Engineer: A leucine on one of the target's loops stands out at this site, where two helices of a 78-residue minibinder meet it. The target is an HK97 gp10 family phage protein from Hyphomicrobiales.

Target sequence: MPNVLKVQGLEALNRKLARMPAAAKTQIRAALDSSADEMVSMARTLAPVLEGDLKNSIEKIDGSHELQILVRAGGGAAGLAYIAEYGHGKAAPRPFFWPAYRSLRKRIRSRLTRAINKAAKGAAK

Starting binder: SKEAEALMKQMEALLKEAEELLKEAKKTGDEEKILMAEALVEAQKSAYKLFKKKGGKGVPLVRAQYEQLRAMIKANAQ

Modelled complex:
Amino acid sequence: MPNVLKVQGLEALNRKLARMPAAAKTQIRAALDSSADEMVSMARTLAPVLEGDLKNSIEKIDGSHELQILVRAGGGAAGLAYIAEYGHGKAAPRPFFWPAYRSLRKRIRSRLTRAINKAAKGAAK
Amino acid sequence: SKEAEALMKQMEALLKEAEELLKEAKKTGDEEKILMAEALVEAQKSAYKLFKKKGGKGVPLVRAQYEQLRAMIKANAQ
């Protein structure tokens, strides 16, 4: 499994969110951005420091649309992040990415739900 | 080295503190506290085991992470 987190609202709402006014989308985007920043910071804190530049490989990048941000660790088929998270051969797993997400998951979902509800109420005005 | 041995002792003590944090979090039943404590225990375990496996090399980097984890464990133990 790749170490990629999609920071976004519910996919079932994608068409409705895409139709919102630009100001509402900007508010929702700010909440996504804050959530992605928290995930990057937590994952970098938990990442093993003696395994190359693993923590520096943790990055926030634009997703497939304006209301999606990706947080990923490492890259490529032989990525150090994959080996650290899941282990390889006799190397035991040293997970950091998914524990970071699990510790923040409820906060991230609450923040995004509040931002979407606020933006939807403002648009309905 | 003496610096690495001192840091290993500090890391052992901090791991015990993280494990106590997890025990206290489980008593509360607060899922968010439990998951945070579990993440901190796992991170400290991994840091300690890797530092020992590497023969105590890399003290400045390991100490920096130790201080970050210590601050988080202390903040969550209130």

Analyst: That is target Leu50. Every structure and binding outcome here is a computational prediction, and none comes from an assay.

Engineer: Each variant is compared with the best design so far, the reference. Does Glu32Ala with Leu35Ala, in binder helix 2, weaken or strengthen the association?

Analyst: It strengthens the predicted association, and both substitutions are kept. Glu32 only grazes target Ser103 and Arg107, while Ala32 grazes Lys106. Position 35 rests against target Arg102 as either leucine or alanine. Long side chains seem unnecessary beside this target helix, though neither substitution can be credited alone.

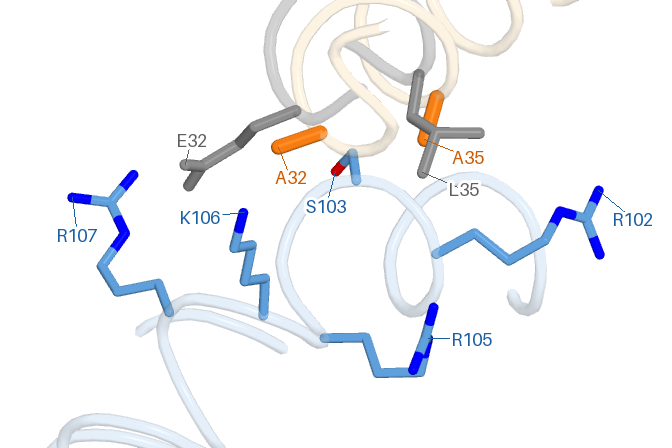
Glu32Ala and Leu35Ala near target Arg102, Ser103, Lys106 and Arg107, with old side chains gray, new ones orange and target residues blue. The close-ups each come from a single predicted structure, whose polar contacts are dashed; some don't hold up in repeat predictions, and the text doesn't count them.

Engineer: Is Lys57Trp, in a binder loop, bad news for binding?

Analyst: Yes, predicted binding suffers badly, so Lys57 stays. The lysine lightly brushes target Leu50, and with tryptophan the binder cannot be placed reliably. A bulky ring may fit this loop poorly, but so faint a contact explains little.

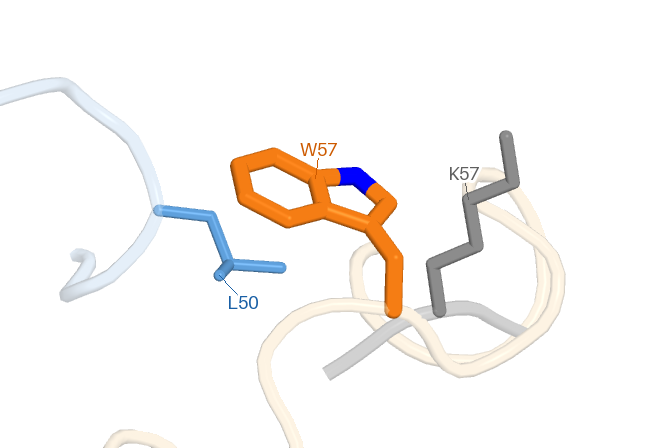
Lys57Trp beside target Leu50.

Engineer: What is the expected affinity change for Glu42Ala, in helix 2?

Analyst: An increase is predicted, making this the reference. Glu42 lies against target Pro95, whereas alanine just skims Pro93, Arg94 and Pro95. Elsewhere, binder Ala32 and Ala35 gain contact with target Ser103, and Ala35 with Pro99. Binder Met36, Ala43 and Lys54 lose their packing against target Ser103, Leu46 and Leu50, respectively. Removing a charge from beside a nonpolar proline may spare the cost of stripping away its water.

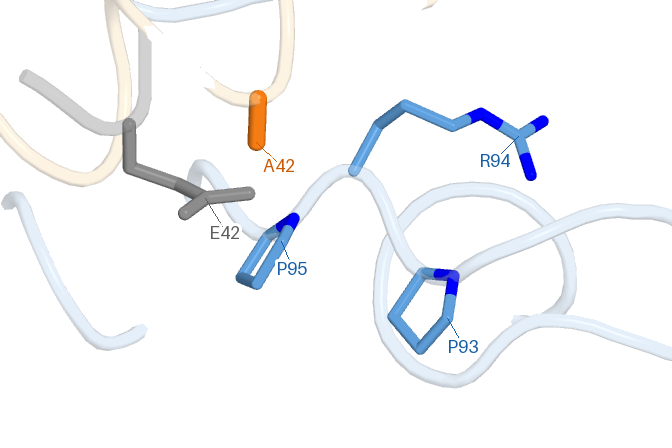
Glu42Ala with target Pro93, Arg94 and Pro95.

Engineer: Is it correct to say that Gln68Tyr, in helix 3, outperforms the reference?

Analyst: Incorrect; it is predicted to underperform by a wide margin and is dropped. Gln68 sits against target Thr45, while the tyrosine variant has no dependable binding arrangement. A rigid ring may need more room than the target helix leaves.

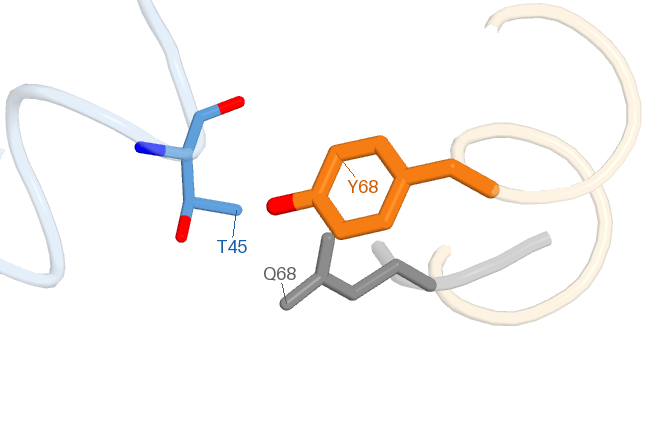
Gln68Tyr near target Thr45, with the variant laid onto the earlier design's pose.

Engineer: Does Leu61Ile, also in helix 3, weaken or strengthen the association?

Analyst: It greatly weakens it in the prediction, so leucine remains. Leu61 touches Val49 in the target loop, and with isoleucine the binder's placement becomes uncertain. The two are equal in size and both nonpolar, which points to shape. Isoleucine branches closer to the backbone and is somewhat less comfortable in a helix.

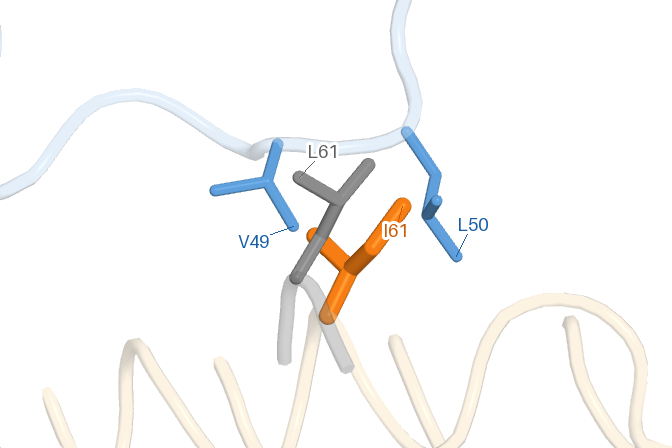
Leu61Ile beside target Val49 and Leu50.

Engineer: Is Gln65Asn, a turn farther along, bad news for binding?

Analyst: Yes, modelled binding falls steeply, and Gln65 is retained. Glutamine hydrogen-bonds to the backbone of target Thr45 and Ala47 and leans on Val49. Asparagine yields no convincing complex. It has the same amide on a side chain one carbon shorter, so it may not reach those backbone groups.

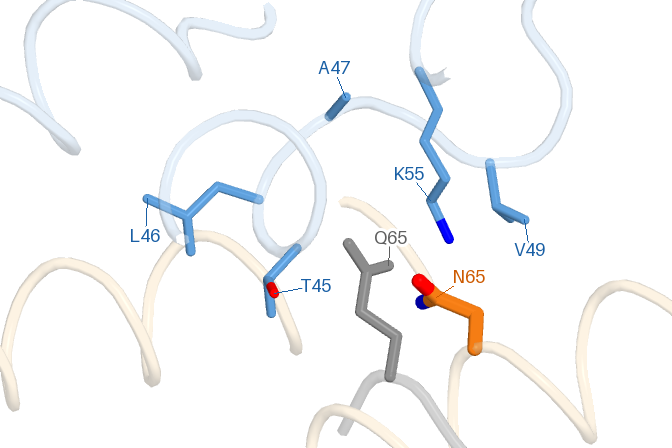
Gln65Asn with target Thr45, Leu46, Ala47 and Val49.

Engineer: What affinity change is expected for Met36Phe, in helix 2?

Analyst: A large predicted decrease, which leaves the reference unchanged. Met36 contacts target Met42 and Leu46, while phenylalanine contacts Met42 and Ser103. Binder Ala43 regains target Leu46, but Ala32 and Ala35 lose Ser103, and Ala35 loses Pro99. The starting design's methionine has the same partners as this phenylalanine, so contacts alone don't explain the size of the loss. Methionine's flexibility may let it fit more closely.

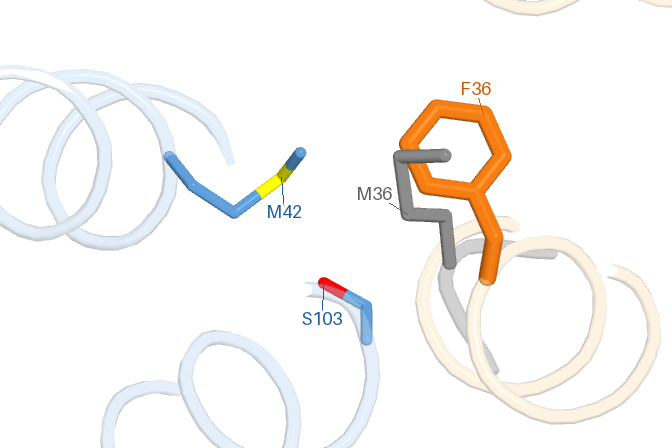
Met36Phe near target Met42 and Ser103, with the old binder laid onto the new pose.

Engineer: Is it correct that Glu31Ala, in the same helix, outperforms the reference?

Analyst: Incorrect; its computed binding is weaker, so Glu31 stays. The glutamate forms a salt bridge with target Arg105, and alanine makes no lasting contact. Binder Ala32 and Ala35 again lose those contacts with target Ser103 and Pro99, while Met36, Ala43 and Lys54 regain Ser103, Leu46 and Leu50, respectively. The missing charge pair is the likeliest cause.

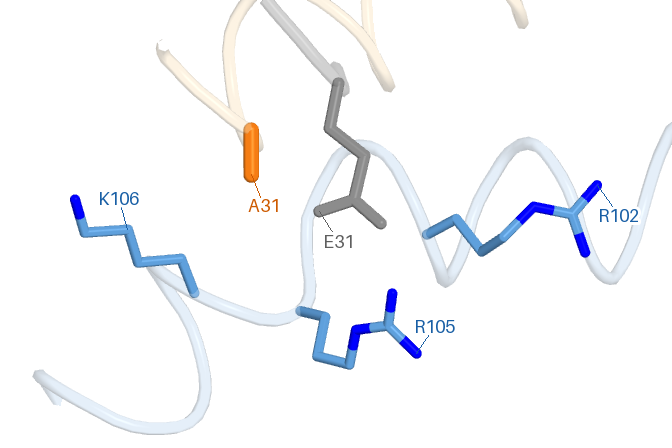
Glu31Ala with target Arg102, Arg105 and Lys106.

Engineer: Does Leu69Glu, in helix 3, weaken or strengthen the association?

Analyst: It weakens the predicted association severely and is set aside. Leu69 covers target Thr45 and Leu46, whereas the glutamate variant finds no trustworthy position. Burying a carboxylate against that largely nonpolar patch is probably costly.

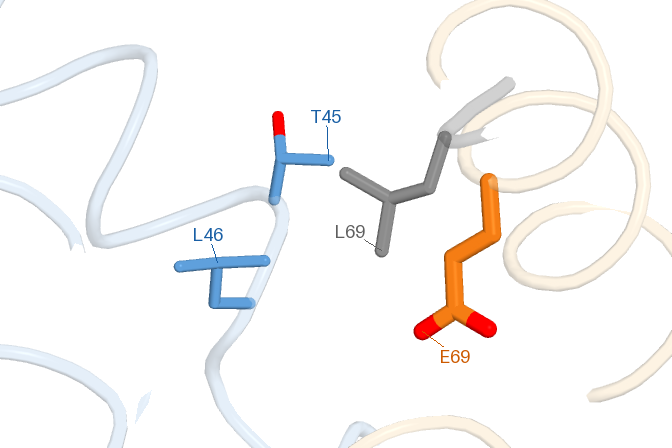
Leu69Glu beside target Thr45 and Leu46.

Engineer: Is Ala43Leu, in helix 2, bad news?

Analyst: Yes, binding is predicted to suffer heavily, and alanine is kept. In the reference, Ala43 makes only glancing contact with target Pro48. With leucine, it is unclear how the binder sits at all. Light contact need not mean spare room, and the larger side chain may push the surfaces apart.

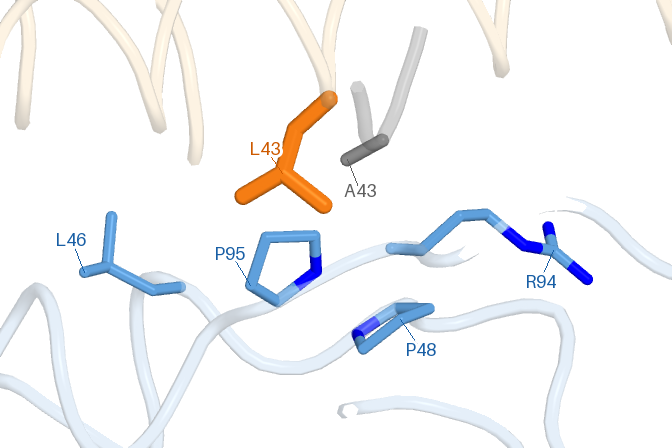
Ala43Leu among target Leu46, Pro48, Arg94 and Pro95.

Engineer: What is the expected affinity change for Gln65Met, in helix 3?

Analyst: A sharp decrease is expected, so glutamine stays. Methionine has comparable reach but lacks the amide that bonds to the backbone of target Thr45 and Ala47, and no reliable complex emerges. Together with the asparagine variant, this suggests that both length and hydrogen bonding matter.

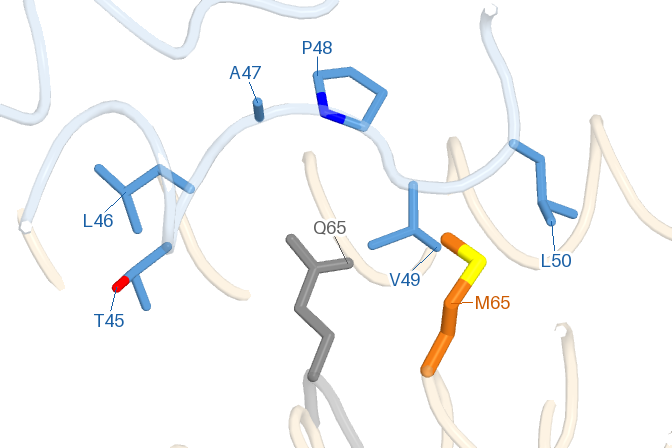
Gln65Met near target Thr45, Ala47 and Val49, with the variant laid onto the earlier design's pose.

Engineer: Is it correct to say that Gln65Trp with Met72Tyr, both in helix 3, outperforms the reference?

Analyst: Incorrect; predicted binding is far poorer, and neither is adopted. The pair replaces the backbone-binding glutamine and a methionine lying against target Met42, leaving the binder's position unresolved. Losing the amide again could account for that, but the tyrosine's share cannot be separated.

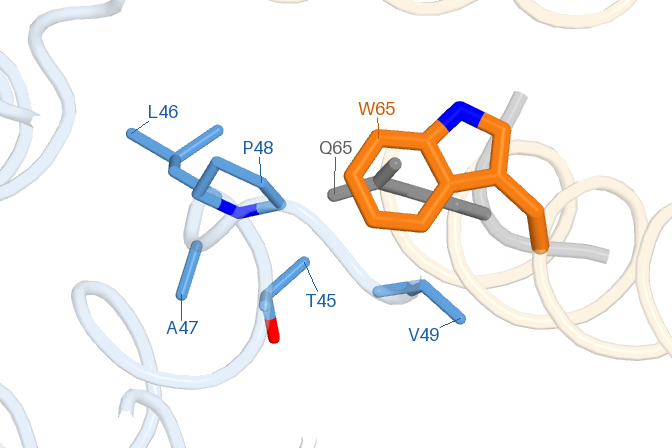
Gln65Trp with target Thr45, Ala47, Pro48 and Val49.

Engineer: Does Val62Trp, in that helix too, weaken or strengthen the association?

Analyst: It weakens the modelled association greatly, so Val62 remains. Valine nestles against target Leu50, while tryptophan gives no well-defined binding mode. Its large ring probably crowds the target loop.

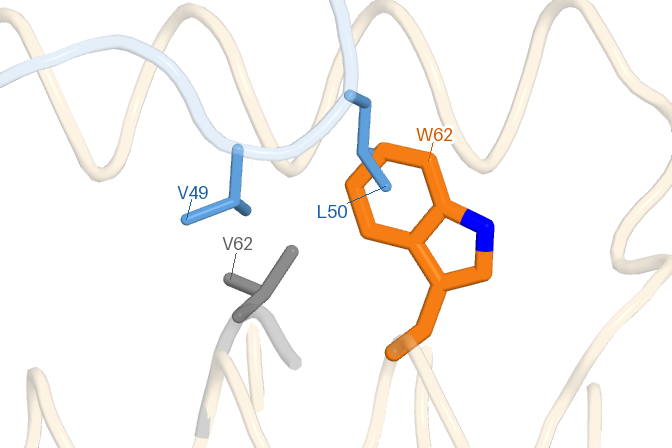
Val62Trp near target Val49 and Leu50, with the variant laid onto the earlier design's pose.

Engineer: Is Lys49Glu, in binder helix 2, bad news for binding?

Analyst: No, good news: predicted binding rises, and Glu49 joins the reference. Neither side chain touches the target consistently, and binder Ala47 loosens its contact with target Leu50, so the contacts don't explain the gain. The charge reversal might suit the site's arginines and lysines at a distance, or stabilize the binder itself.

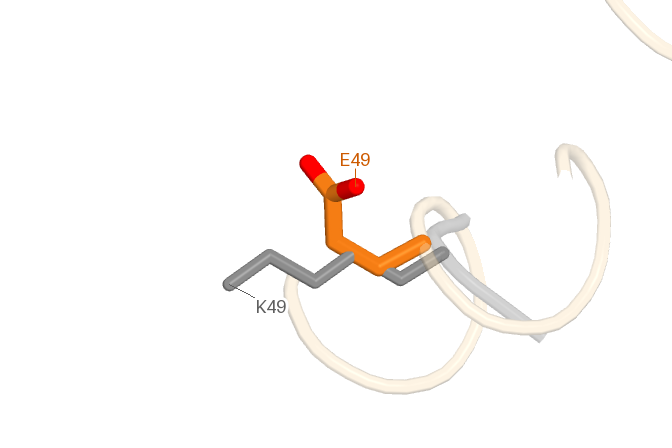
Lys49Glu, with no target residue close enough to be drawn.

Engineer: What affinity change is expected for Met36Leu with Ala47Met, both in helix 2?

Analyst: A large computed decrease, so both are discarded. Leu36 keeps target Leu46 but trades Met42 for Ser103. Met47 settles against target Leu50, which alanine only brushes, and binder Ala42 gains target Pro95. However, binder Glu38 loses its salt bridge to target Arg102, binder Leu50 parts from target Leu50, and binder Leu69 leaves target Thr45. Those losses may outweigh the gains, though neither substitution can be blamed alone.

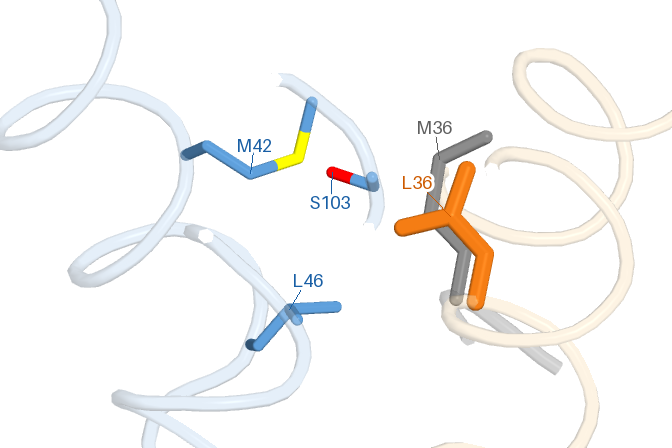
Met36Leu with target Met42, Leu46 and Ser103.

Engineer: Is it correct that Ala47Leu, by itself, outperforms the reference?

Analyst: Correct; it is predicted to bind better and is carried forward. Binder Ala47 skims target Leu50, while leucine skims Pro48 and Val49, and the binder shifts. Binder Met36 gains target Ser103, Ala43 gains Leu46, and binder Leu50 gains Glu51. Binder Ala32 and Ala35 give up target Ser103, and Ala35 gives up Pro99, so those contacts appear dispensable. The benefit may come from the new seating more than from the leucine's own light contacts.

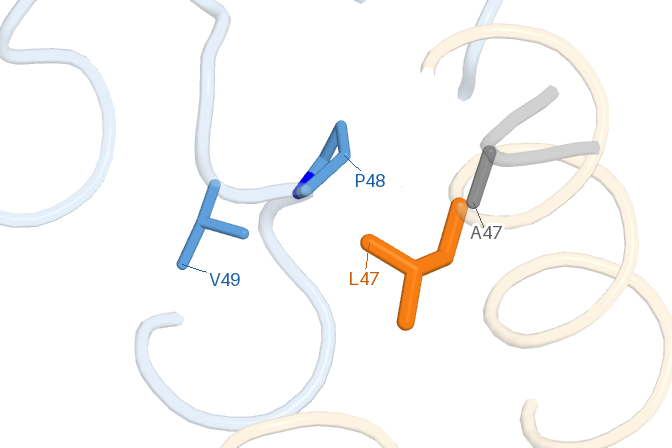
Ala47Leu near target Pro48 and Val49, with the old binder laid onto the new pose.

Engineer: Which design is best overall?

Analyst: The one combining Glu32Ala, Leu35Ala, Glu42Ala, Ala47Leu and Lys49Glu. Its predicted binding is far better than that of the starting design, and its interface is modelled with confidence.

Final binder: SKEAEALMKQMEALLKEAEELLKEAKKTGDEAKIAMAEALVAAQKSLYELFKKKGGKGVPLVRAQYEQLRAMIKANAQ

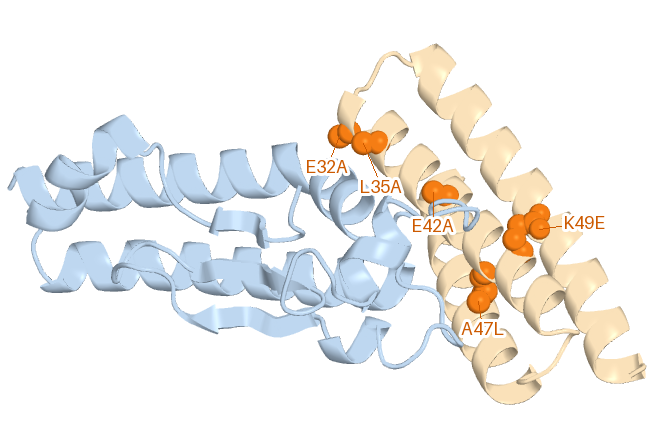
The whole final complex, with the target pale blue, the binder pale orange and side chains that differ from the start as orange spheres.

Engineer: So what does this target want from a binder?

Analyst: The predictions favor glutamine at binder position 65, which in the final design hydrogen-bonds to the backbone of target Thr45, Ala47 and Val49. Around it they favor closely fitted nonpolar side chains: binder Val62 and Leu50 against target Leu50, flexible Met36 and Met72 against target Met42, and small Ala43 against target Leu46. Binder Lys57, Leu61, Gln68 and Leu69 each fare better than the one replacement tried.

Along helix 2, they favor alanine at 42 and at 32 and 35 as a pair, leucine at 47, and glutamate at 31 and 49. They argue against aromatic rings at 36, 57, 62 and 68, leucine's bulk at 43, branching near the backbone at 61, a negative charge at 69, and any shortening of the side chain or loss of its amide at 65.